# Changing a nanobody against an M67 family peptidase

The target was an M67 family peptidase from Nitrososphaerota: MSEITLLITENQIDTLIRSTKEDFPNESCSLLLGSIVDDEYHVKVLKKMENKAQSEYSFHMDSDELMKVYKWASDNGLDVVGVYHSHSEGSNPSDTDLTFMKINPVIWLIYDVSKSTYRAFLLVQDCLKEIKIKISKD

The starting nanobody, numbered sequentially along its chain, was: QVQLVESGGGLVQAGGSLRLSCVVSGSFFSLFPKGWYRQAPGKQRELVAAITTDGGTVYVDSVKGRFTISKDNAKKTVYLQMNSLKPEDTADYFCNYILPFVDPEEVWGQGTQVTVSS

This is the structural model for those sequences.
Amino acid sequence: MSEITLLITENQIDTLIRSTKEDFPNESCSLLLGSIVDDEYHVKVLKKMENKAQSEYSFHMDSDELMKVYKWASDNGLDVVGVYHSHSEGSNPSDTDLTFMKINPVIWLIYDVSKSTYRAFLLVQDCLKEIKIKISKD
Amino acid sequence: QVQLVESGGGLVQAGGSLRLSCVVSGSFFSLFPKGWYRQAPGKQRELVAAITTDGGTVYVDSVKGRFTISKDNAKKTVYLQMNSLKPEDTADYFCNYILPFVDPEEVWGQGTQVTVSS
């Protein structure tokens, strides 16, 4: 069995964390664009998104902007492979998120602001499974 | 601005059939899954059926075998064929994109009313 892995660079991680610091105390969120090869999710492009919830505890993206990013990715031969968000306490997917993820799974990269740690998750067979993060130099 | 427009509802006797249509405007039809939802009085809106961009389908248990979701990419239209209708299927029916990471209470159309009499 191959291990599901998110592949992301040091510069990409630093960019996401900087965005988190800029948006604090509100949750920061970004879309992760790239390619999926077997069980490897390669991040190539970051798209920072406005958190319309304006909240420390949740994030919502604007529907039109989300759809435009998906279209841009498609036009450029990229997949939306994941979402990044920061949190100061747990943030669970909505029922709509779970329905979409059953159809088009994406990785959730979650940064815990209080611990300065990040973890990645993917919905597999209706269970949210923690996955490996592989960090490379640019 | 109207992006998805539902039609085809009405009054029908139990055991009957209806076909709902959802005409989608704009350039995103091929990029996202779409779903039919329903909302009975006093209840939360619930997904009934979904169709993926590649044509796969998903149904809630209560409608499996009775309802069929389909689409016509050329007409940018999503359909819900409802057979063997029951009074419990009485609801407002809505069509929408299935999008992640958005407010689930965000923009919905007017829907189309289905009433199933016993």

None of these binders was made or tested in a lab, and all structures and binding effects are predictions.

Trial 1. Phe32Met + Pro33Ala + Pro100Leu made the modelled interaction much weaker. In the binder's CDR1 loop, methionine kept Phe32's contacts with target Met67 and Tyr70, but the small Ala33 lost target Phe100 and only grazed Ile103 and Asn104. In CDR3, Leu100 traded target Leu66 for Val83 and Asp97, while its neighbors Phe101 and Val102 lost target Leu31 and Ser63, respectively. Either loop could have been responsible, and the starting design remained the baseline.

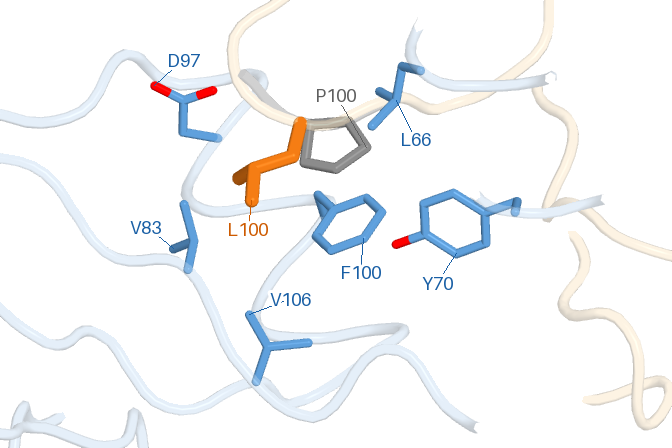
Pro100Leu, with the old side chain in gray, the new one in orange, and target Leu66, Tyr70, Val83, Asp97, Phe100 and Val106 in blue. These views use one predicted model apiece and draw its polar contacts as dashes; the text goes by what most predictions agree on, which may be fewer bonds.

Trial 2. Ser27Gly + Pro33Leu + Glu106Asp ranked higher and became the baseline. In CDR1, Gly27 was as peripheral as the serine had been, Leu33 kept proline's contacts with target Phe100 and Ile103, and binder Leu31 gained target Tyr70. In CDR3, Glu106 had sat near the similarly charged target Asp62, whereas the shorter aspartate just brushed Ser63. Less repulsion or a better hydrophobic fit could explain the gain, but no single change could be credited.

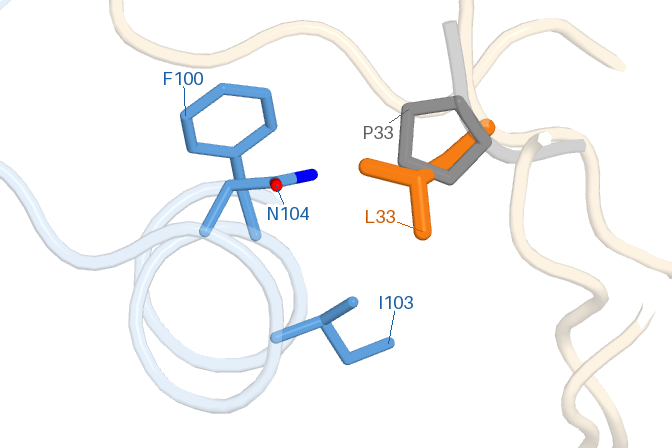
Pro33Leu beside target Phe100, Ile103 and Asn104.

Trial 3. Pro100Val gave a poorer predicted binder than the baseline. The CDR3 proline had rested against target Leu66 and Phe100, both in helices. Valine kept Phe100 but exchanged Leu66 for Asp97, and the adjacent binder Phe101 lost target Leu31. Proline's ring restricts the backbone, so it may have held the loop in a shape that valine, despite its similar size, did not.

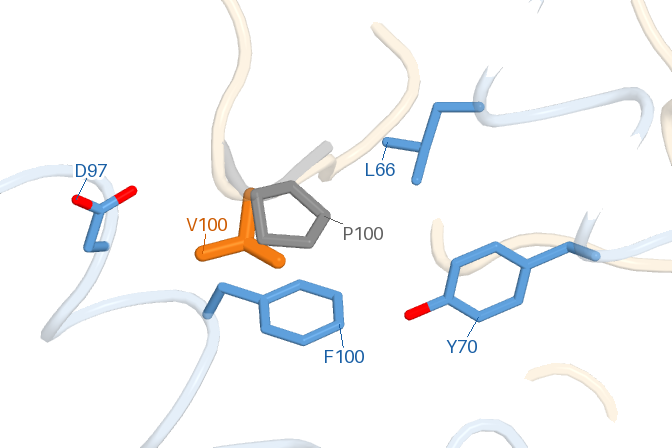
Pro100Val with target Leu66, Tyr70, Asp97 and Phe100.

Trial 4. Pro100Met was computed to be unfavorable. The long, flexible side chain stayed on target Phe100 and reached Asp97, Met101 and Val106. It left target Leu66, which binder Leu99 picked up, and binder Thr52 came away from target Ile103. The extra reach apparently did not make up for losing the proline's shape.

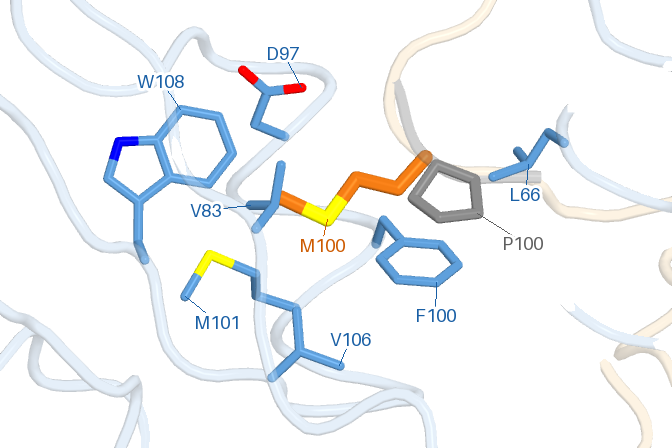
Pro100Met among target Leu66, Val83, Asp97, Phe100, Met101, Val106 and Trp108.

Trial 5. With Phe32Leu, the design ranked far lower. Leucine still met Met67 and Tyr70 on the target helix facing CDR1, but the surrounding contacts shifted. Binder Phe28 lost target Lys68, binder Leu31 moved from target Tyr70 to Ser74, and target Leu66 passed from binder Pro100 to Leu99. The broad, flat ring at position 32 may therefore have helped seat its neighbors in a way that a smaller hydrophobic group could not.

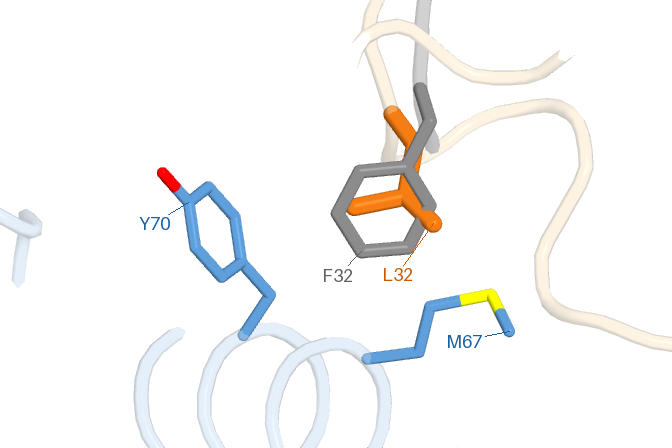
Phe32Leu next to target Met67 and Tyr70.

Trial 6. Pro104Tyr was predicted to be harmful. This CDR3 proline had only skimmed target His60, whereas tyrosine lay against target Thr96. Across the interface, binder Leu31 lost target Tyr70. A residue with little direct contact can still shape a loop, and that may have been worth more here than the new packing.

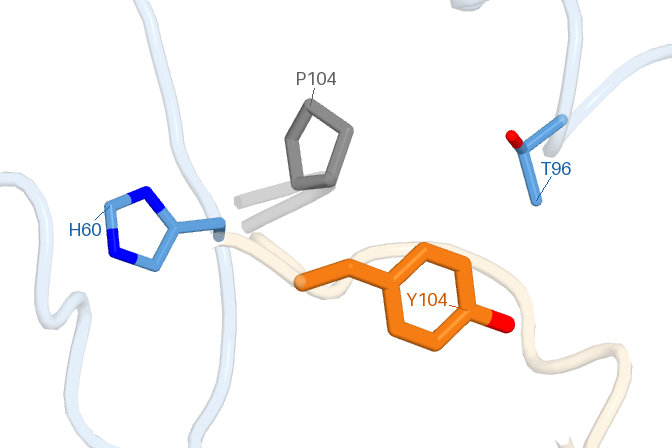
Pro104Tyr with target His60 and Thr96.

Trial 7. Gly27Ser + Phe28Tyr + Phe101Gly produced a much poorer predicted binder, which could not be placed reliably on the target. In the baseline, CDR3's Phe101 had nestled among target Leu31, Phe59, Met61, Val83, Met101, Val106 and Trp108, with its backbone hydrogen-bonded to Asp97 and to the backbone of Met61. Glycine has no side chain to fill that hydrophobic pocket. This was a plausible cause, though the CDR1 changes, beside target Met67, Lys68 and Lys71, could also have contributed.

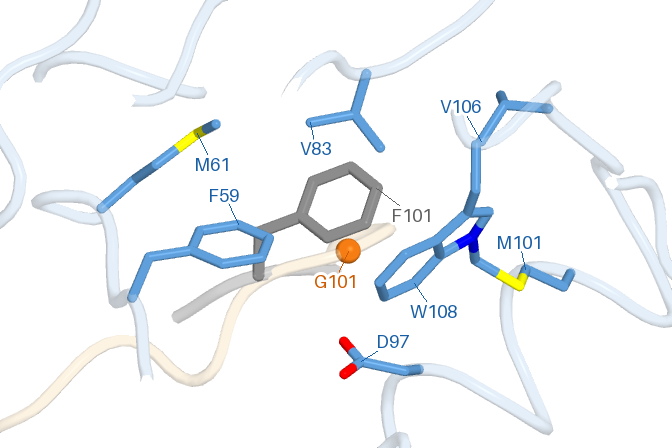
Phe101Gly laid onto the earlier design's pose, with target Phe59, Met61, Val83, Asp97, Met101, Val106 and Trp108.

Trial 8. Leu31Tyr + Val102Ile + Pro104Leu was computed to be highly unfavorable, and no dependable binding arrangement emerged. Beforehand, binder Leu31 had lain against target Tyr70 and Lys71, Val102 against target Ser63, and Pro104 lightly against target His60. Each replacement added bulk, and one removed a CDR3 proline. Crowding or an altered loop shape were possible reasons, but there were no trustworthy new contacts to distinguish them.

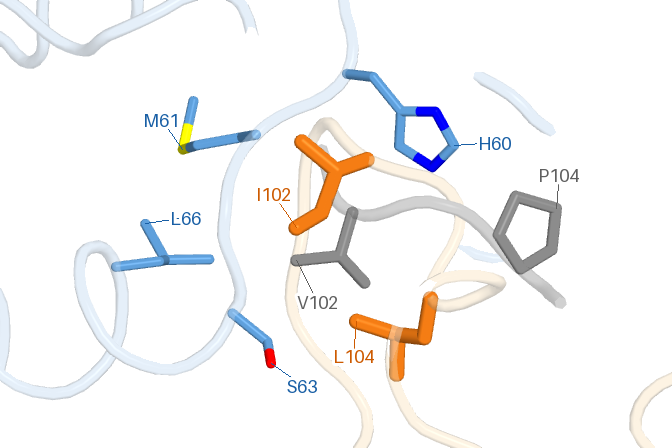
Val102Ile + Pro104Leu near target His60, Met61, Ser63 and Leu66.

Trial 9. Ala50Leu made the modelled interaction stronger and was carried into the baseline. In CDR2, alanine's methyl group had hardly reached target Ile103, while leucine settled against it, joining binder Leu33 and Thr52 around the same helix residue. Since this change came alone, the gain belonged to it. The likely reason was that a longer nonpolar side chain filled spare room beside a hydrophobic patch.

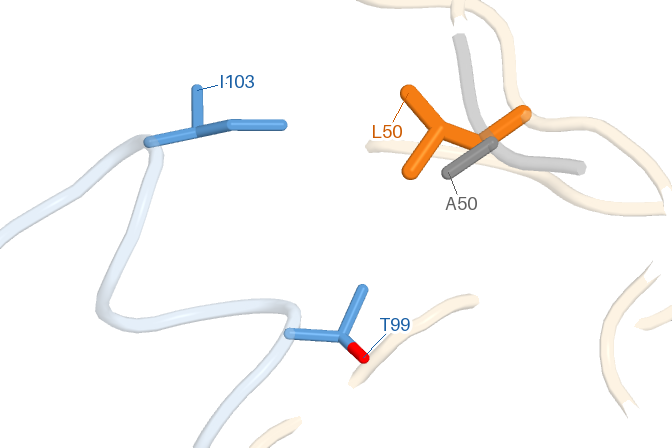
Ala50Leu beside target Thr99 and Ile103.

Trial 10. Phe28Tyr ranked far lower than the new baseline. Tyrosine adds only a hydroxyl group, and it kept this CDR1 position's contacts with target Met67, Lys68 and Lys71. The losses came elsewhere: binder Leu33 left target Phe100 and Ile103, and Leu50 also left Ile103, while binder Pro100 gained target Asn104. The binder may have shifted as a whole, although the local contacts did not show why.

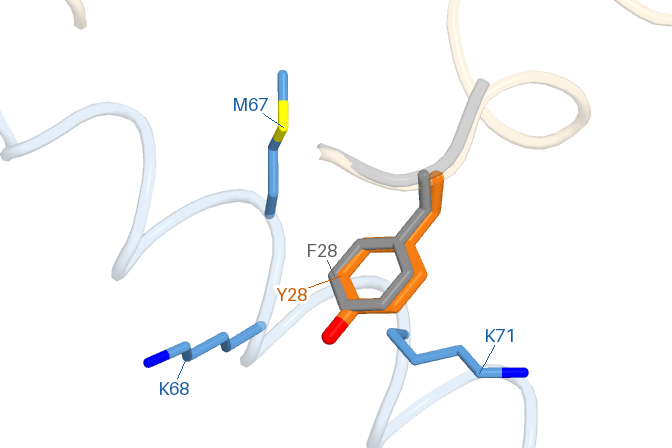
Phe28Tyr with target Met67, Lys68 and Lys71.

Trial 11. Phe101Leu + Asp103Glu + Asp106Glu was predicted to be very harmful, leaving the binder's position uncertain. In the baseline's CDR3, Phe101 had occupied the hydrophobic pocket, Asp103 had rested on target His60, and Asp106 by now had a hydrogen bond to target Ser63. Leucine offers less surface than phenylalanine, and each glutamate carries its charge farther out than aspartate. These changes preserved chemical character but may have spoiled the fit, and their effects could not be separated.

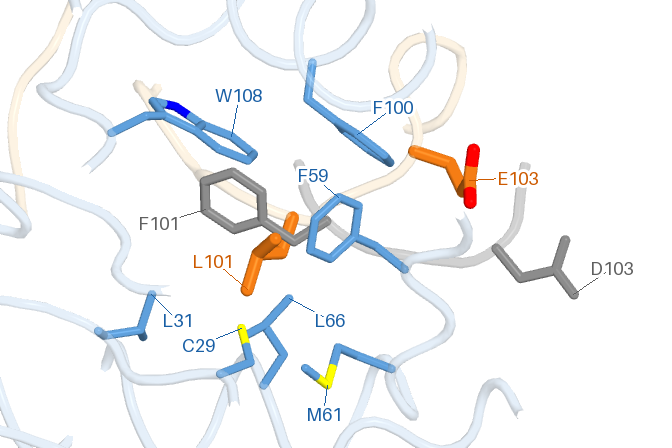
Phe101Leu + Asp103Glu with target Cys29, Leu31, Phe59, Met61, Leu66, Phe100 and Trp108.

Trial 12. Pro100Leu, this time alone, made the modelled interaction much weaker. The proline had fitted against target Leu66 and Phe100, but the leucine variant yielded no reliable complex to compare. Valine, methionine and leucine had now each fallen short of proline, suggesting that this CDR3 position depended on a compact ring and a constrained backbone more than on hydrophobicity alone.

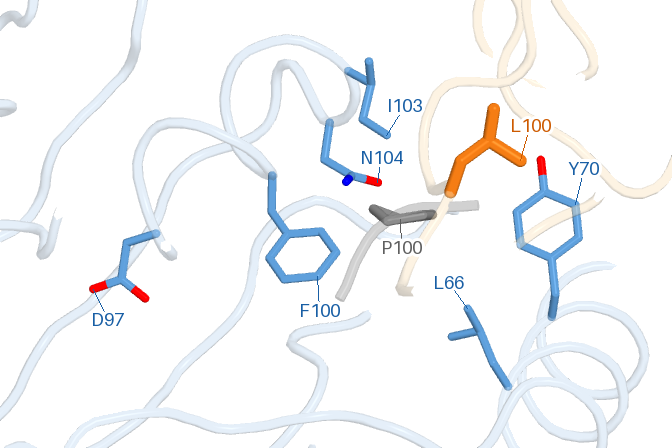
Pro100Leu among target Leu66, Tyr70, Asp97, Phe100, Ile103 and Asn104.

Trial 13. Asp106Tyr was computed to be strongly unfavorable. Tyrosine still touched target Ser63, but simple packing replaced the aspartate's hydrogen bond. Binder Leu31 also lost target Tyr70, and binder Phe101 lost target Val106. A short hydrogen-bond acceptor seemed to suit this polar spot at the end of CDR3 better than a bulky ring.

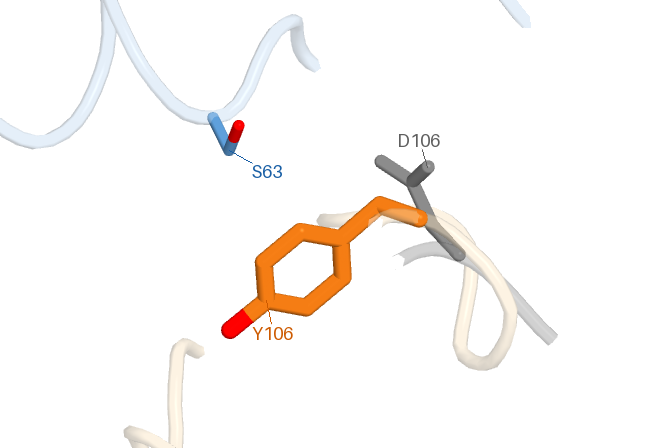
Asp106Tyr next to target Ser63.

Trial 14. With Leu31Val + Tyr97His + Phe101Tyr, the nanobody was a far poorer predicted binder and had no well-defined placement. Binder Leu31 had contacted target Tyr70 and Lys71, and CDR3's Tyr97 had contacted target Met67, so both smaller replacements risked loosening the packing on that helix. Tyr101 added a polar hydroxyl to the ring that had filled the hydrophobic pocket. Any of these could have mattered.

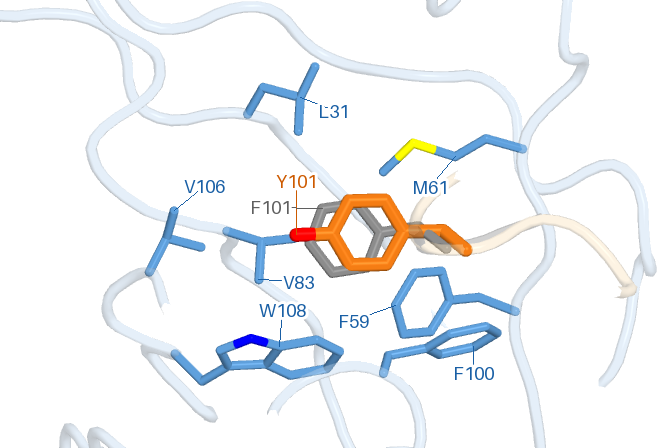
Phe101Tyr with target Leu31, Phe59, Met61, Val83, Phe100, Val106 and Trp108.

Trial 15. Phe28Tyr + Leu33Pro + Phe101Tyr ranked lower. Tyr28 retained target Met67, Lys68 and Lys71, but Pro33 made no consistent contact where leucine had met target Phe100 and Ile103. Tyr101 stayed in the pocket and kept the backbone bond to target Met61, while trading Val106 for Phe100 and losing the bond to Asp97. The drop was smaller than with Phe28Tyr alone. The contacts did not explain this, but it suggested that the changes did not simply add up.

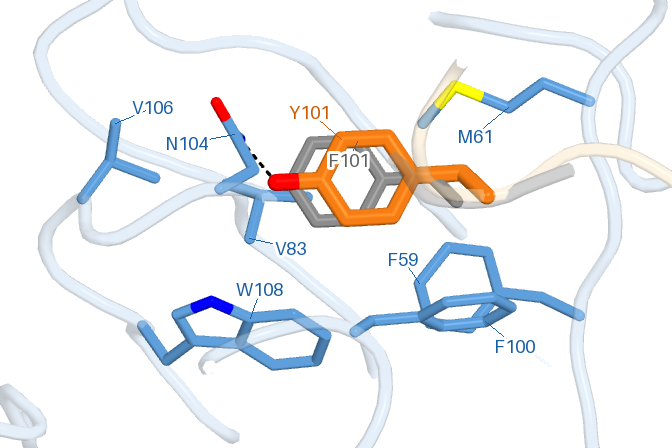
Phe101Tyr among target Phe59, Met61, Val83, Phe100, Asn104, Val106 and Trp108.

Trial 16. Phe28Trp + Phe32Tyr + Asp103Leu was predicted to be severely harmful, with no convincing fit to the target. The CDR1 phenylalanines had together covered target Met67, Lys68, Tyr70 and Lys71, and larger rings bearing polar groups may have sat poorly there. Leu103 also removed a negative charge beside target His60, so the loss could not be assigned to CDR1 alone.

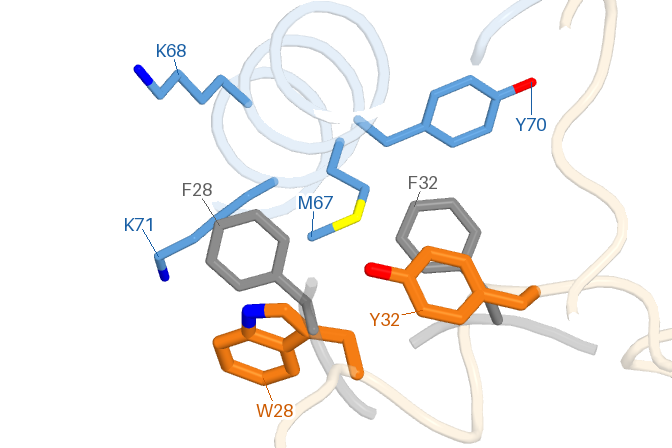
Phe28Trp + Phe32Tyr beside target Met67, Lys68, Tyr70 and Lys71.

Trial 17. After Phe28Leu, the modelled interaction was much weaker. Leucine kept target Lys71 but lost Met67 and Lys68, and a new contact between binder Leu99 and target Ser63 did not compensate. Phenylalanine can lie across methionine and the hydrocarbon stems of lysines. With tyrosine also ranking far lower, this position appeared to need both the ring's breadth and its nonpolar tip.

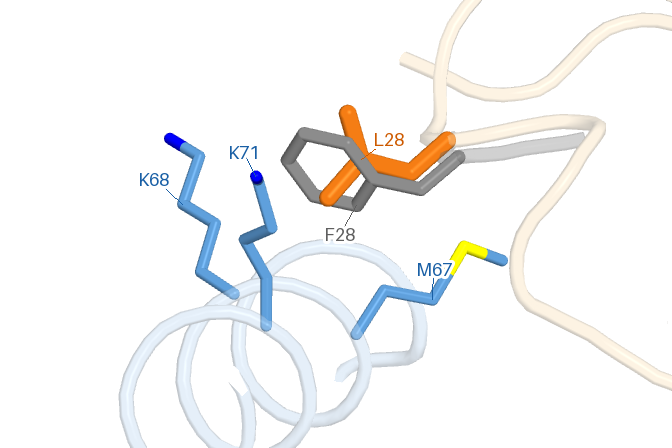
Phe28Leu with target Met67, Lys68 and Lys71.

The best design overall was the one from trial 9, carrying Ser27Gly + Pro33Leu + Ala50Leu + Glu106Asp. It was a far better predicted binder than the starting nanobody, and its interface was modelled with confidence.

Its sequence was: QVQLVESGGGLVQAGGSLRLSCVVSGGFFSLFLKGWYRQAPGKQRELVALITTDGGTVYVDSVKGRFTISKDNAKKTVYLQMNSLKPEDTADYFCNYILPFVDPEDVWGQGTQVTVSS

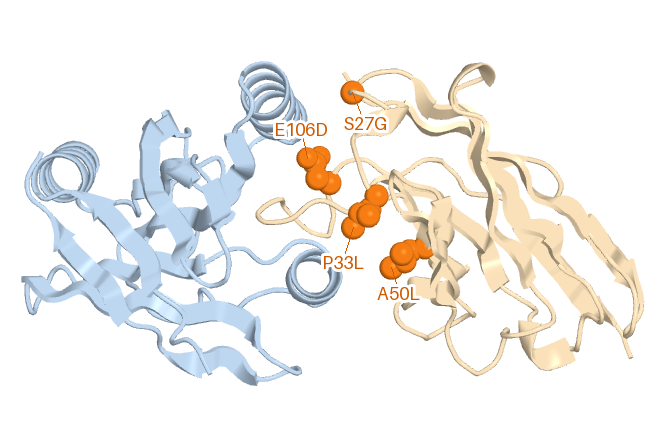
The final complex, with the target in pale blue, the binder in pale orange and the side chains that differ from the start as orange spheres.

Along the target helix bearing Met67, Lys68, Tyr70 and Lys71, the predictions favored a hydrophobic binder surface built around Phe28 and Phe32, supported by Val2, Leu31, Tyr97 and Leu99. Leucine was a poor substitute for either phenylalanine, as was tyrosine at 28. Around target Phe100 and Ile103, they favored aliphatic side chains, with binder Leu33 and Leu50 alongside the unchanged Thr52 and Ile98. The evidence was clearest for Leu50, because Leu33 arrived with other changes.

In CDR3, the favored design placed Pro100 against target Leu66 and Phe100. Its Phe101 filled the pocket lined by target Leu31, Phe59, Met61, Val83, Val106 and Trp108, with backbone hydrogen bonds to Met61 and Asp97. Every design that replaced Phe101 ranked lower, though it was never changed alone. At the polar edge, binder Asp103 met target His60, and Asp106 hydrogen-bonded to target Ser63.

The predictions argued against replacing the binder's prolines at 100 and 104, resizing its interface phenylalanines or putting a bulky ring at 106, even when new contacts appeared. They favored keeping those shapes and adding nonpolar bulk where a small side chain fell short of the target's hydrophobic surface.